Side-chain edits in a nanobody against a DNA mismatch repair protein

Target, a DNA mismatch repair protein (possibly one domain of it): MSDTLITSLPEVPYATPRLSSPRTHLVRASDHLWRVQDDDGRVLGHLRLVPHPLGIRYRAERLHLATATFRLVGDFWNPDDVVAALRAG

Starting nanobody, numbered sequentially along the chain: QVQLQESGGGLVQAGGSLRLSCAASGFSITNYFVGWYRQAPGKEREFVAAIYSETLTYYADSVKGRFTISRDNAKNTVYLQMNSLKPEDTAVYYCAALDTNKGGGGAYWGQGTQVTVSS

Computed backbone of the complex, before any changes:
Amino acid sequence: MSDTLITSLPEVPYATPRLSSPRTHLVRASDHLWRVQDDDGRVLGHLRLVPHPLGIRYRAERLHLATATFRLVGDFWNPDDVVAALRAG
Amino acid sequence: QVQLQESGGGLVQAGGSLRLSCAASGFSITNYFVGWYRQAPGKEREFVAAIYSETLTYYADSVKGRFTISRDNAKNTVYLQMNSLKPEDTAVYYCAALDTNKGGGGAYWGQGTQVTVSS
């Protein structure tokens, strides 16, 4: 059995993660970053790939207009959990 | 190296219009969240408007219906068309760019341009 530690992201574009809900979709912003949008076109935040020793995790980031920042919300193994975290506010 | 340069500020009477420009160099605005912020003397800087894509724009409630943000990719420039100006719009207006390709970073800021609306 080989244990492969993930210390960096792939150099090429990662496949767009699948979401369970049809009301929320991912719009690619870069090789490892997507905007999380609802059906109304509103941006809930971002889903970013981050390396973890046990694999690739999905980072939820919220856009804060008032301060022009992206704020960390959390890291998750499942992309649906990113969406849930951004909706819970 | 990333630089933002605002222009188009000035003195205008209430009810008038101005168009601000934010010219970017060292990067393409296509991949950036670009916003306008303003700061009146003695007050905290506040959000005015932002553009994230051709169809994704945001406005503060105080400017909706009066201000329009847009961009020209060929000129690498973001515009703020300000109509029906009021004395309370008087402020230094700043352009900010937040690179969506980088996590955790702050915005790049321009130097500001003064807008003064007289009654």

All structures and binding effects here are model predictions, and experiments might show otherwise.

1. The binder's Tyr58, in CDR2, rests against the target's Leu65. What does the edit Tyr58 to Val do? Result: The nanobody is predicted to bind worse, and the starting design remains the parent sequence. No reliable structure emerges, but valine may be too short to cover the leucine.

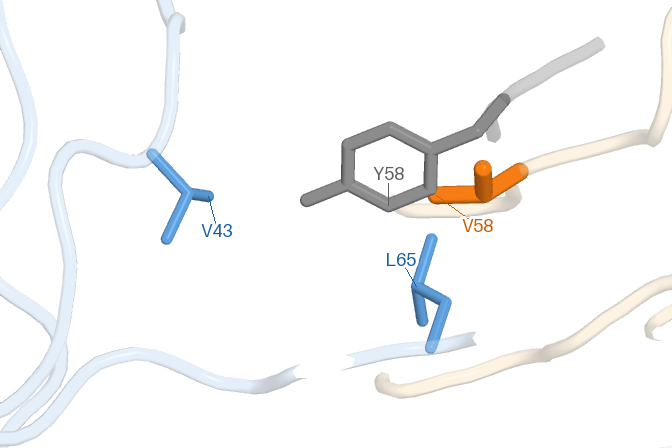
Tyr58 to Val, with the old side chain in gray, the new one in orange, and target residues Val43 and Leu65 in blue. These views use one predicted model apiece and draw its polar contacts as dashes; some don't hold up in repeat predictions, and the text doesn't count them.

2. Also in CDR2, Tyr52 lies against the target's Arg35, Val43 and His46, and hydrogen-bonds to that histidine. How does Tyr52 to Trp fare? Result: The calculation disfavors it, and the edit is dropped. The binder's placement is uncertain, so it is only an inference that the larger ring fits poorly here.

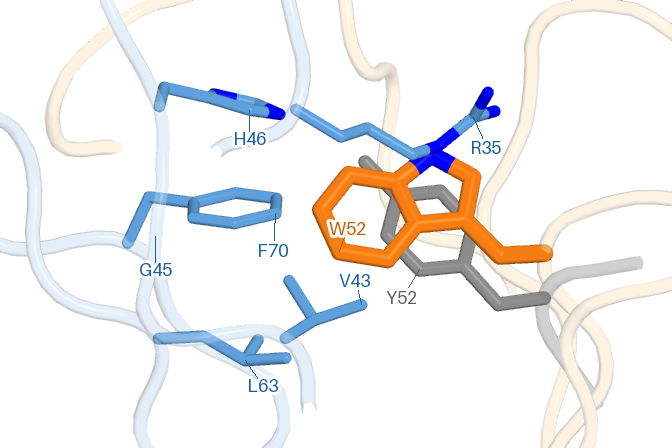
Tyr52 to Trp, with target residues including Arg35, Val43 and His46.

3. What if the binder's ring beside target Leu65 gives way to a different branched side chain, through Tyr58 to Ile? Result: Predicted binding is about the same, and the parent sequence keeps tyrosine. Isoleucine only grazes Leu65, though its extra carbon relative to valine may preserve enough nonpolar cover.

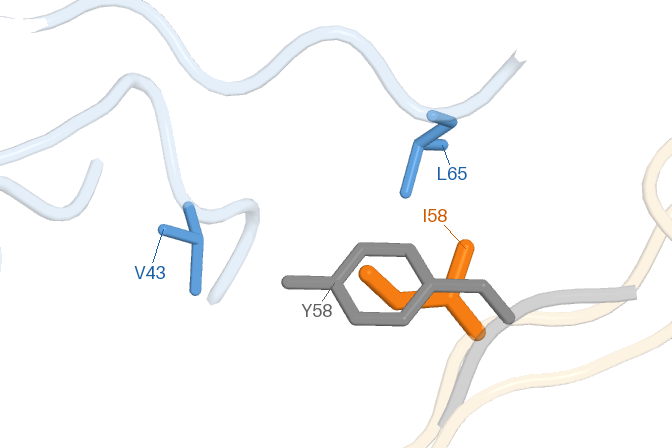
Tyr58 to Ile, near the target's Val43 and Leu65.

4. Threonine, like tyrosine, carries a hydroxyl. How does Tyr58 to Thr suit that same contact with target Leu65? Result: The modelled interaction gets weaker, and the edit is set aside. There is no dependable structure to inspect, but valine, isoleucine and threonine together suggest that nonpolar bulk matters more here than a hydroxyl.

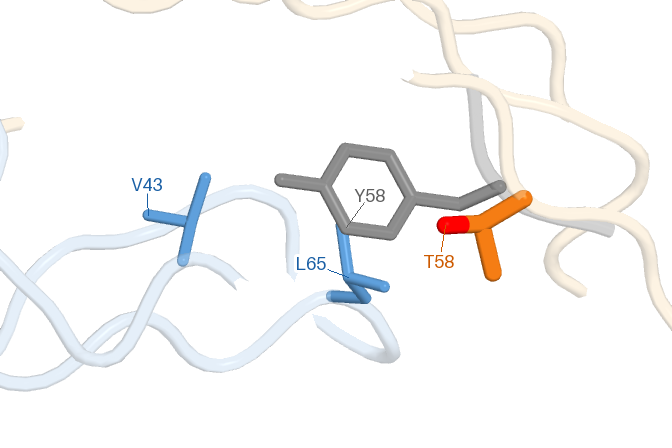
Tyr58 to Thr, near the target's Val43 and Leu65.

5. Gly104, in the binder's CDR3, just brushes the target's Glu61. What comes of adding a methyl group with Gly104 to Ala? Result: The calculation is essentially indifferent, so glycine stays. Alanine meets the target's Arg71 and Leu72, and binder Thr100 reaches target His46. The binder's Gly105 and Ala107 also form backbone-to-backbone hydrogen bonds with the target's Phe70 and Ala68, respectively. These added contacts leave the flat outcome unexplained.

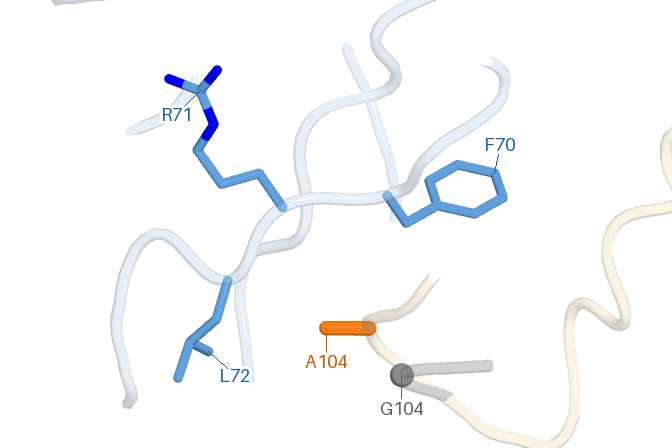
Gly104 to Ala, beside target residues Phe70, Arg71 and Leu72.

6. The binder's Tyr52 still sits against target Arg35, Val43 and His46. What happens when its ring becomes a flexible amide, in Tyr52 to Gln? Result: The nanobody is predicted to bind far better, and this variant becomes the parent sequence. Glutamine keeps contact with Val43 and hydrogen-bonds to the target backbone at Gly41 and Val43. Elsewhere, binder Leu56 gains contact with target Asp40, binder Tyr58 meets target Arg42, and the backbone of binder Thr100 bonds to His46. The slimmer amide probably satisfies exposed backbone groups in this target loop while letting its neighbors settle closer.

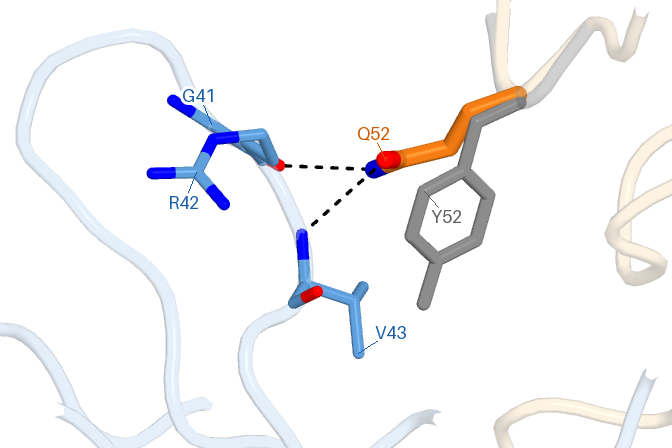
Tyr52 to Gln, with the old binder laid onto the new pose beside target Gly41, Arg42 and Val43.

7. Thr100 in CDR3 touches the target's Phe70, while its backbone hydrogen-bonds to target His46. What is the effect of removing a methyl group with Thr100 to Ser? Result: The modelled interaction holds about steady, and threonine is retained. Serine keeps the backbone bond but loses Phe70. Binder Phe33 trades target Leu65 for Val43, and binder Leu56 leaves target Asp40. The methyl group appears to contribute little.

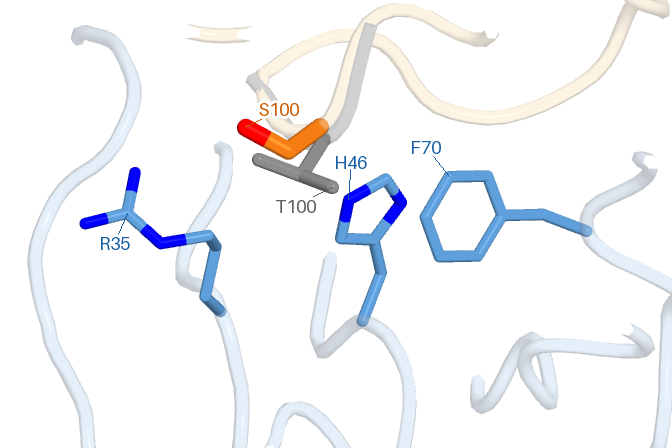
Thr100 to Ser, with the target's Arg35, His46 and Phe70.

8. Next along the binder, Asn101 lies against target Ala29 and hydrogen-bonds to target Arg35. Where does Asn101 to Val lead? Result: The edit is predicted to weaken binding greatly and is discarded. The complex cannot be modelled with confidence, but valine's side chain cannot accept a hydrogen bond from arginine, which is a plausible cause.

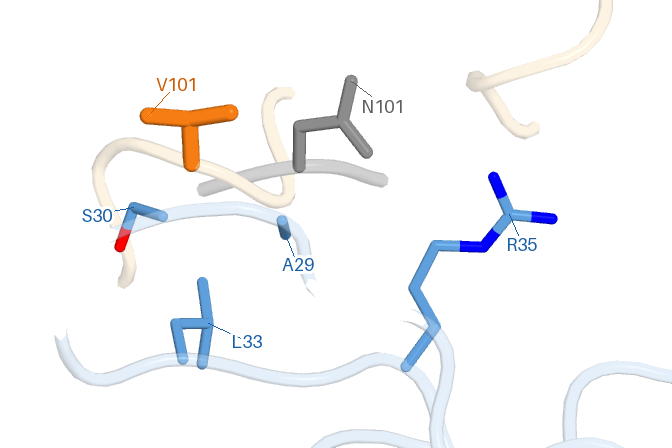
Asn101 to Val, with the target's Ala29, Ser30, Leu33 and Arg35.

9. The binder's Gly104 makes only glancing contact with target Glu61. How does a polar side chain do there, in Gly104 to Asn? Result: Predicted binding hardly moves, and the parent sequence stands. Asparagine contacts target Thr69 and hydrogen-bonds to the backbone of target Phe70, while binder Leu98 loses Thr69. The gains and the loss may cancel.

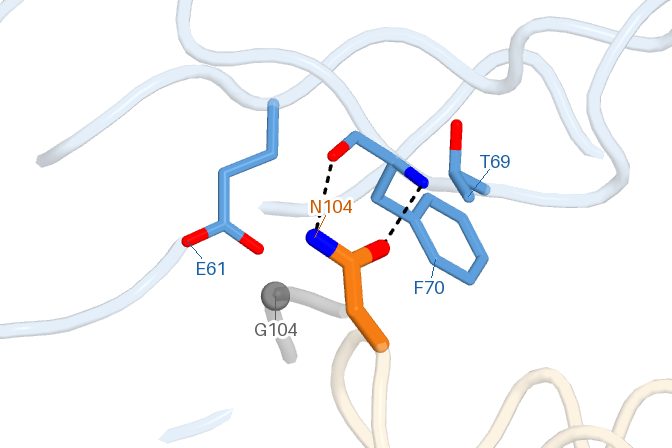
Gly104 to Asn, beside target residues Glu61, Thr69 and Phe70.

10. Leu56 in CDR2 lies along the target loop at Asp40, Gly41 and Arg42. What does moving its branch point, with Leu56 to Ile, do? Result: The edit is predicted to stabilize the complex and joins the parent sequence. Isoleucine keeps Gly41 and Arg42 but leaves Asp40, and binder Tyr58 loses its contact with Arg42. The contacts alone do not explain the gain, though branching nearer the backbone may steady CDR2.

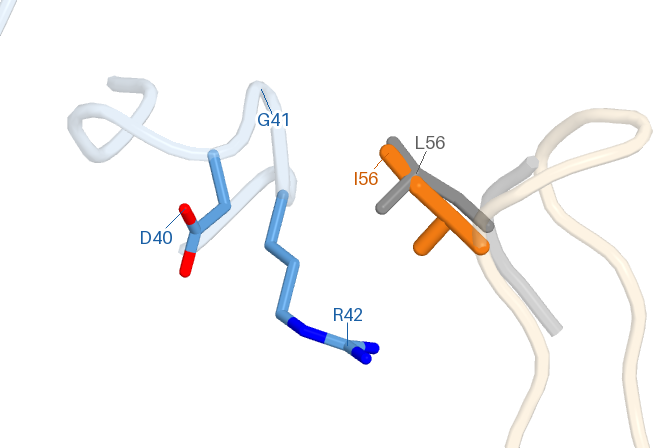
Leu56 to Ile, beside the target's Asp40, Gly41 and Arg42.

11. Ala96, at the base of CDR3, scarcely reaches the target's Ala68. What follows from enlarging it with Ala96 to Ile? Result: The modelled interaction gets weaker, so alanine stays. Isoleucine makes no better contact with Ala68. Binder Tyr37 gains target Leu65, but binder Leu98 loses target Thr69, and backbone hydrogen bonds from binder Gly104 to target Glu61 and from binder Ala107 to Ala68 disappear. The bulk seems to displace CDR3.

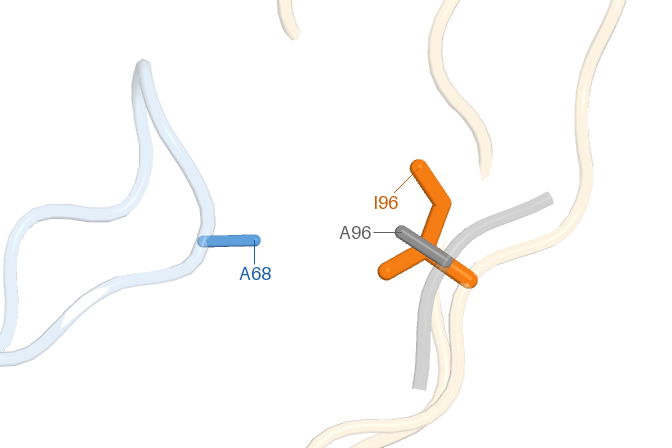
Ala96 to Ile, near the target's Ala68.

12. In CDR1, Phe33 presses against the target's Leu63 and Leu65. How does this nonpolar patch take Phe33 to Leu? Result: The calculation favors the edit, and it is carried forward. Leucine touches Leu63 and gives up Leu65. Added contact cannot be the reason, so perhaps a smaller aliphatic group is easier to accommodate than a rigid ring.

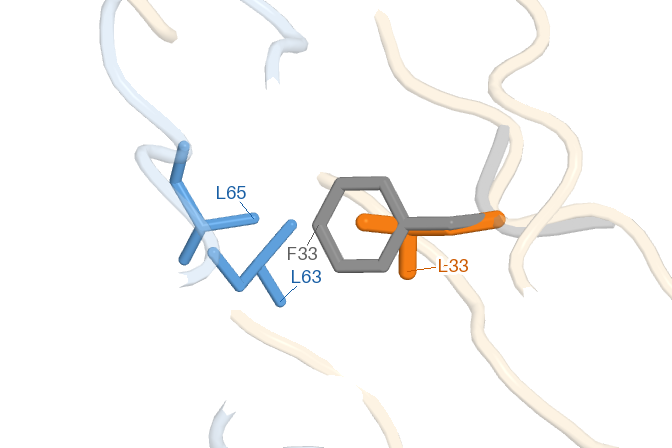
Phe33 to Leu, with target residues Leu63 and Leu65.

13. The binder's Ile56 contacts target Gly41 and Arg42. What does a polar ring bring to this loop, in Ile56 to His? Result: This variant is predicted to bind worse and is not kept. Histidine touches both residues as well as target Asp40, and hydrogen-bonds to the Asp40 backbone. Those contacts do not account for the decline, but stripping water from the ring may cost more than the bond returns.

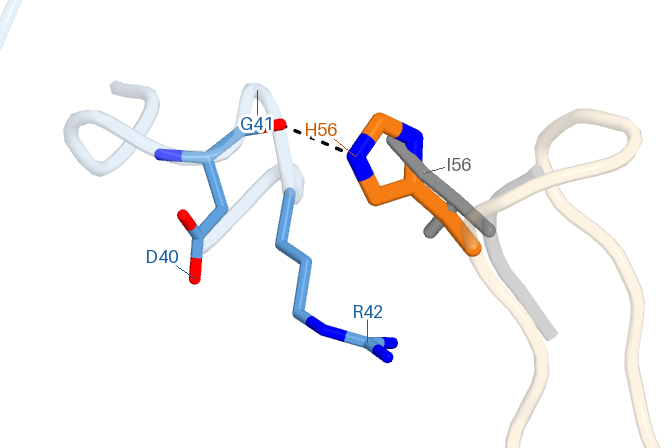
Ile56 to His, beside the target's Asp40, Gly41 and Arg42.

14. The binder's Leu33 leans on target Leu63. What happens on shortening it with Leu33 to Val? Result: The complex is predicted to be about as stable as before, and leucine remains. Valine loses Leu63 and only skims target Leu65. This suggests that shedding the ring in round 12 matters more than any particular contact.

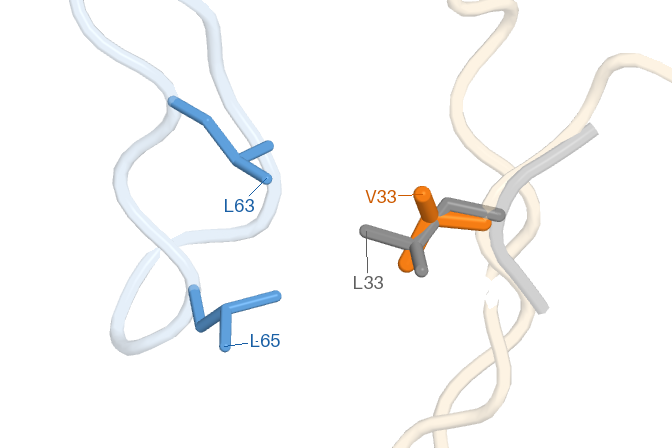
Leu33 to Val, with target residues Leu63 and Leu65.

15. The binder's Thr100 touches target Phe70 and bonds through its backbone to target His46. How does a negative charge fare, in Thr100 to Asp? Result: The edit is predicted to destabilize the complex and is dropped. Aspartate forms a salt bridge with target Arg35, contacts target Ala29, hydrogen-bonds to His46, and bonds through its backbone to target Arg48. Binder Asn31 and Asn101 gain hydrogen bonds too. However, position 100 leaves Phe70, and the binder's Leu33, Gln52 and Leu98 lose the target's Leu63, Arg42 and Thr69, respectively. The new polar network may pull the binder away from a better overall fit.

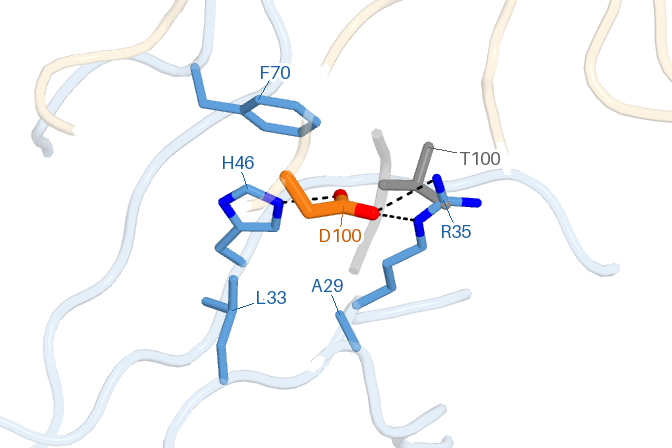
Thr100 to Asp, with the old binder laid onto the new pose near target Ala29, Arg35, His46 and Phe70.

16. Gly106 in CDR3 is in faint contact with the target's Ala68 and Thr69. What does Gly106 to Leu change? Result: The calculation shows no real preference, and the parent sequence keeps glycine. Leucine touches the same residues just as lightly, so its bulk probably lies mostly outside the interface.

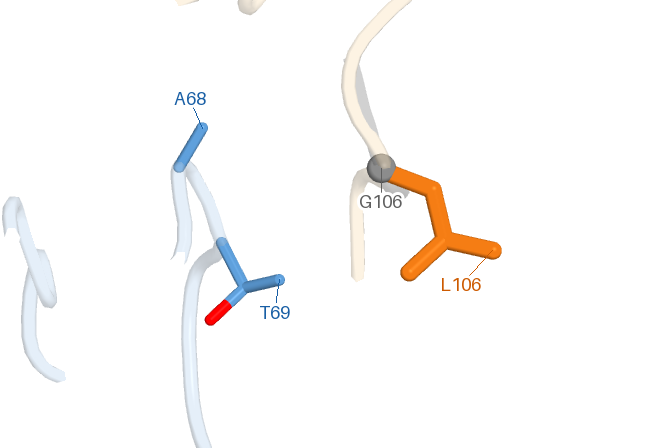
Gly106 to Leu, near the target's Ala68 and Thr69.

17. Leu98 in CDR3 sits on a target strand at Ala68, Thr69 and Phe70. How does a broad aromatic group do there, in Leu98 to Trp? Result: The modelled interaction gets much weaker, and leucine is retained. Tryptophan keeps Ala68 and Phe70, loses Thr69, and extends to target Leu63 and Leu65. It may crowd a patch that other binder side chains already cover.

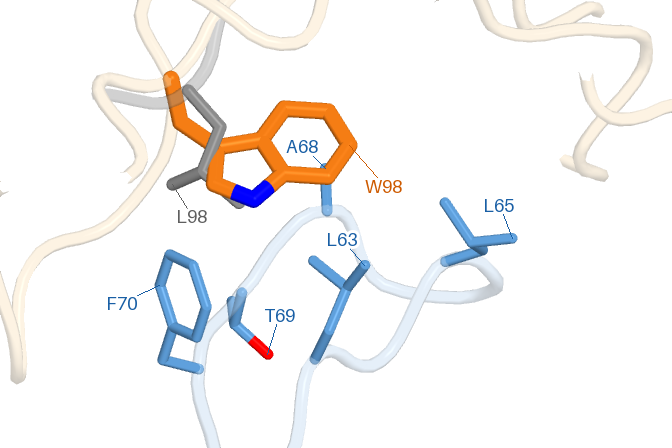
Leu98 to Trp, among target residues Leu63, Leu65, Ala68, Thr69 and Phe70.

18. With the binder's Leu33 resting on target Leu63, what does the isomeric swap Leu33 to Ile do? Result: Predicted binding is roughly unchanged, and the edit is not adopted. Isoleucine keeps Leu63, while binder Thr100 loses target Phe70. Position 33 appears to accept leucine, valine and isoleucine about equally.

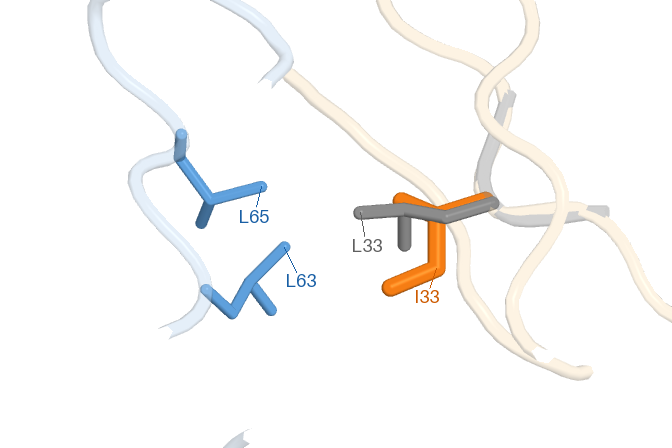
Leu33 to Ile, with target residues Leu63 and Leu65.

The best design overall is the parent sequence from round 12, which carries Tyr52 to Gln, Leu56 to Ile and Phe33 to Leu. Its interface is modelled with confidence, and it is predicted to bind far better than the starting nanobody.

Final sequence: QVQLQESGGGLVQAGGSLRLSCAASGFSITNYLVGWYRQAPGKEREFVAAIQSETITYYADSVKGRFTISRDNAKNTVYLQMNSLKPEDTAVYYCAALDTNKGGGGAYWGQGTQVTVSS

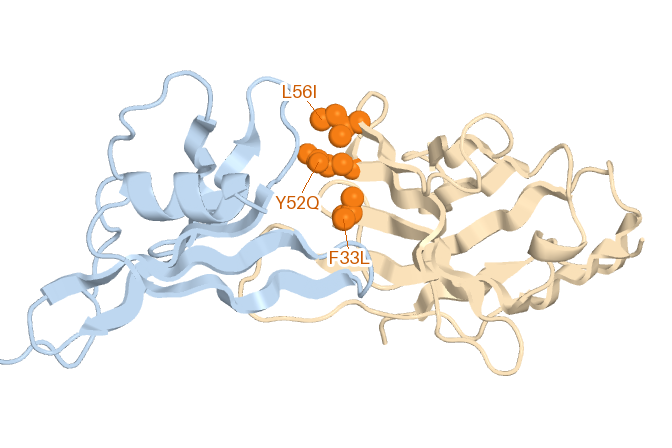
The whole final complex, with the target in pale blue, the binder in pale orange, and side chains that differ from the start as orange spheres.

What, then, does this target want from a binder? At the target loop from Gly41 to Val43, the predictions favor glutamine over an aromatic ring at binder position 52, where the amide bonds to exposed backbone. Alongside it, they favor isoleucine over leucine or histidine at 56. Near target Arg35, they favor keeping the hydrogen-bonding Asn101, with a small neutral threonine or serine at 100.

On the largely nonpolar target surface from Leu63 to Phe70, the predictions favor a modest aliphatic side chain at binder position 33, leucine at 98, and tyrosine or isoleucine at 58. The framework's Tyr37, Phe47 and Trp109 also cover this surface, though no round tests them. Binder positions 104 and 106 tolerate the side chains tried but gain nothing from them.

The calculation most strongly disfavors tryptophan at binder position 98 and valine at 101. It also disfavors tryptophan at 52, isoleucine at 96, aspartate at 100, and the short valine or threonine at 58. Across these variants, a side chain's fit with the rest of the interface appears to be a better guide to predicted binding than the contacts it adds.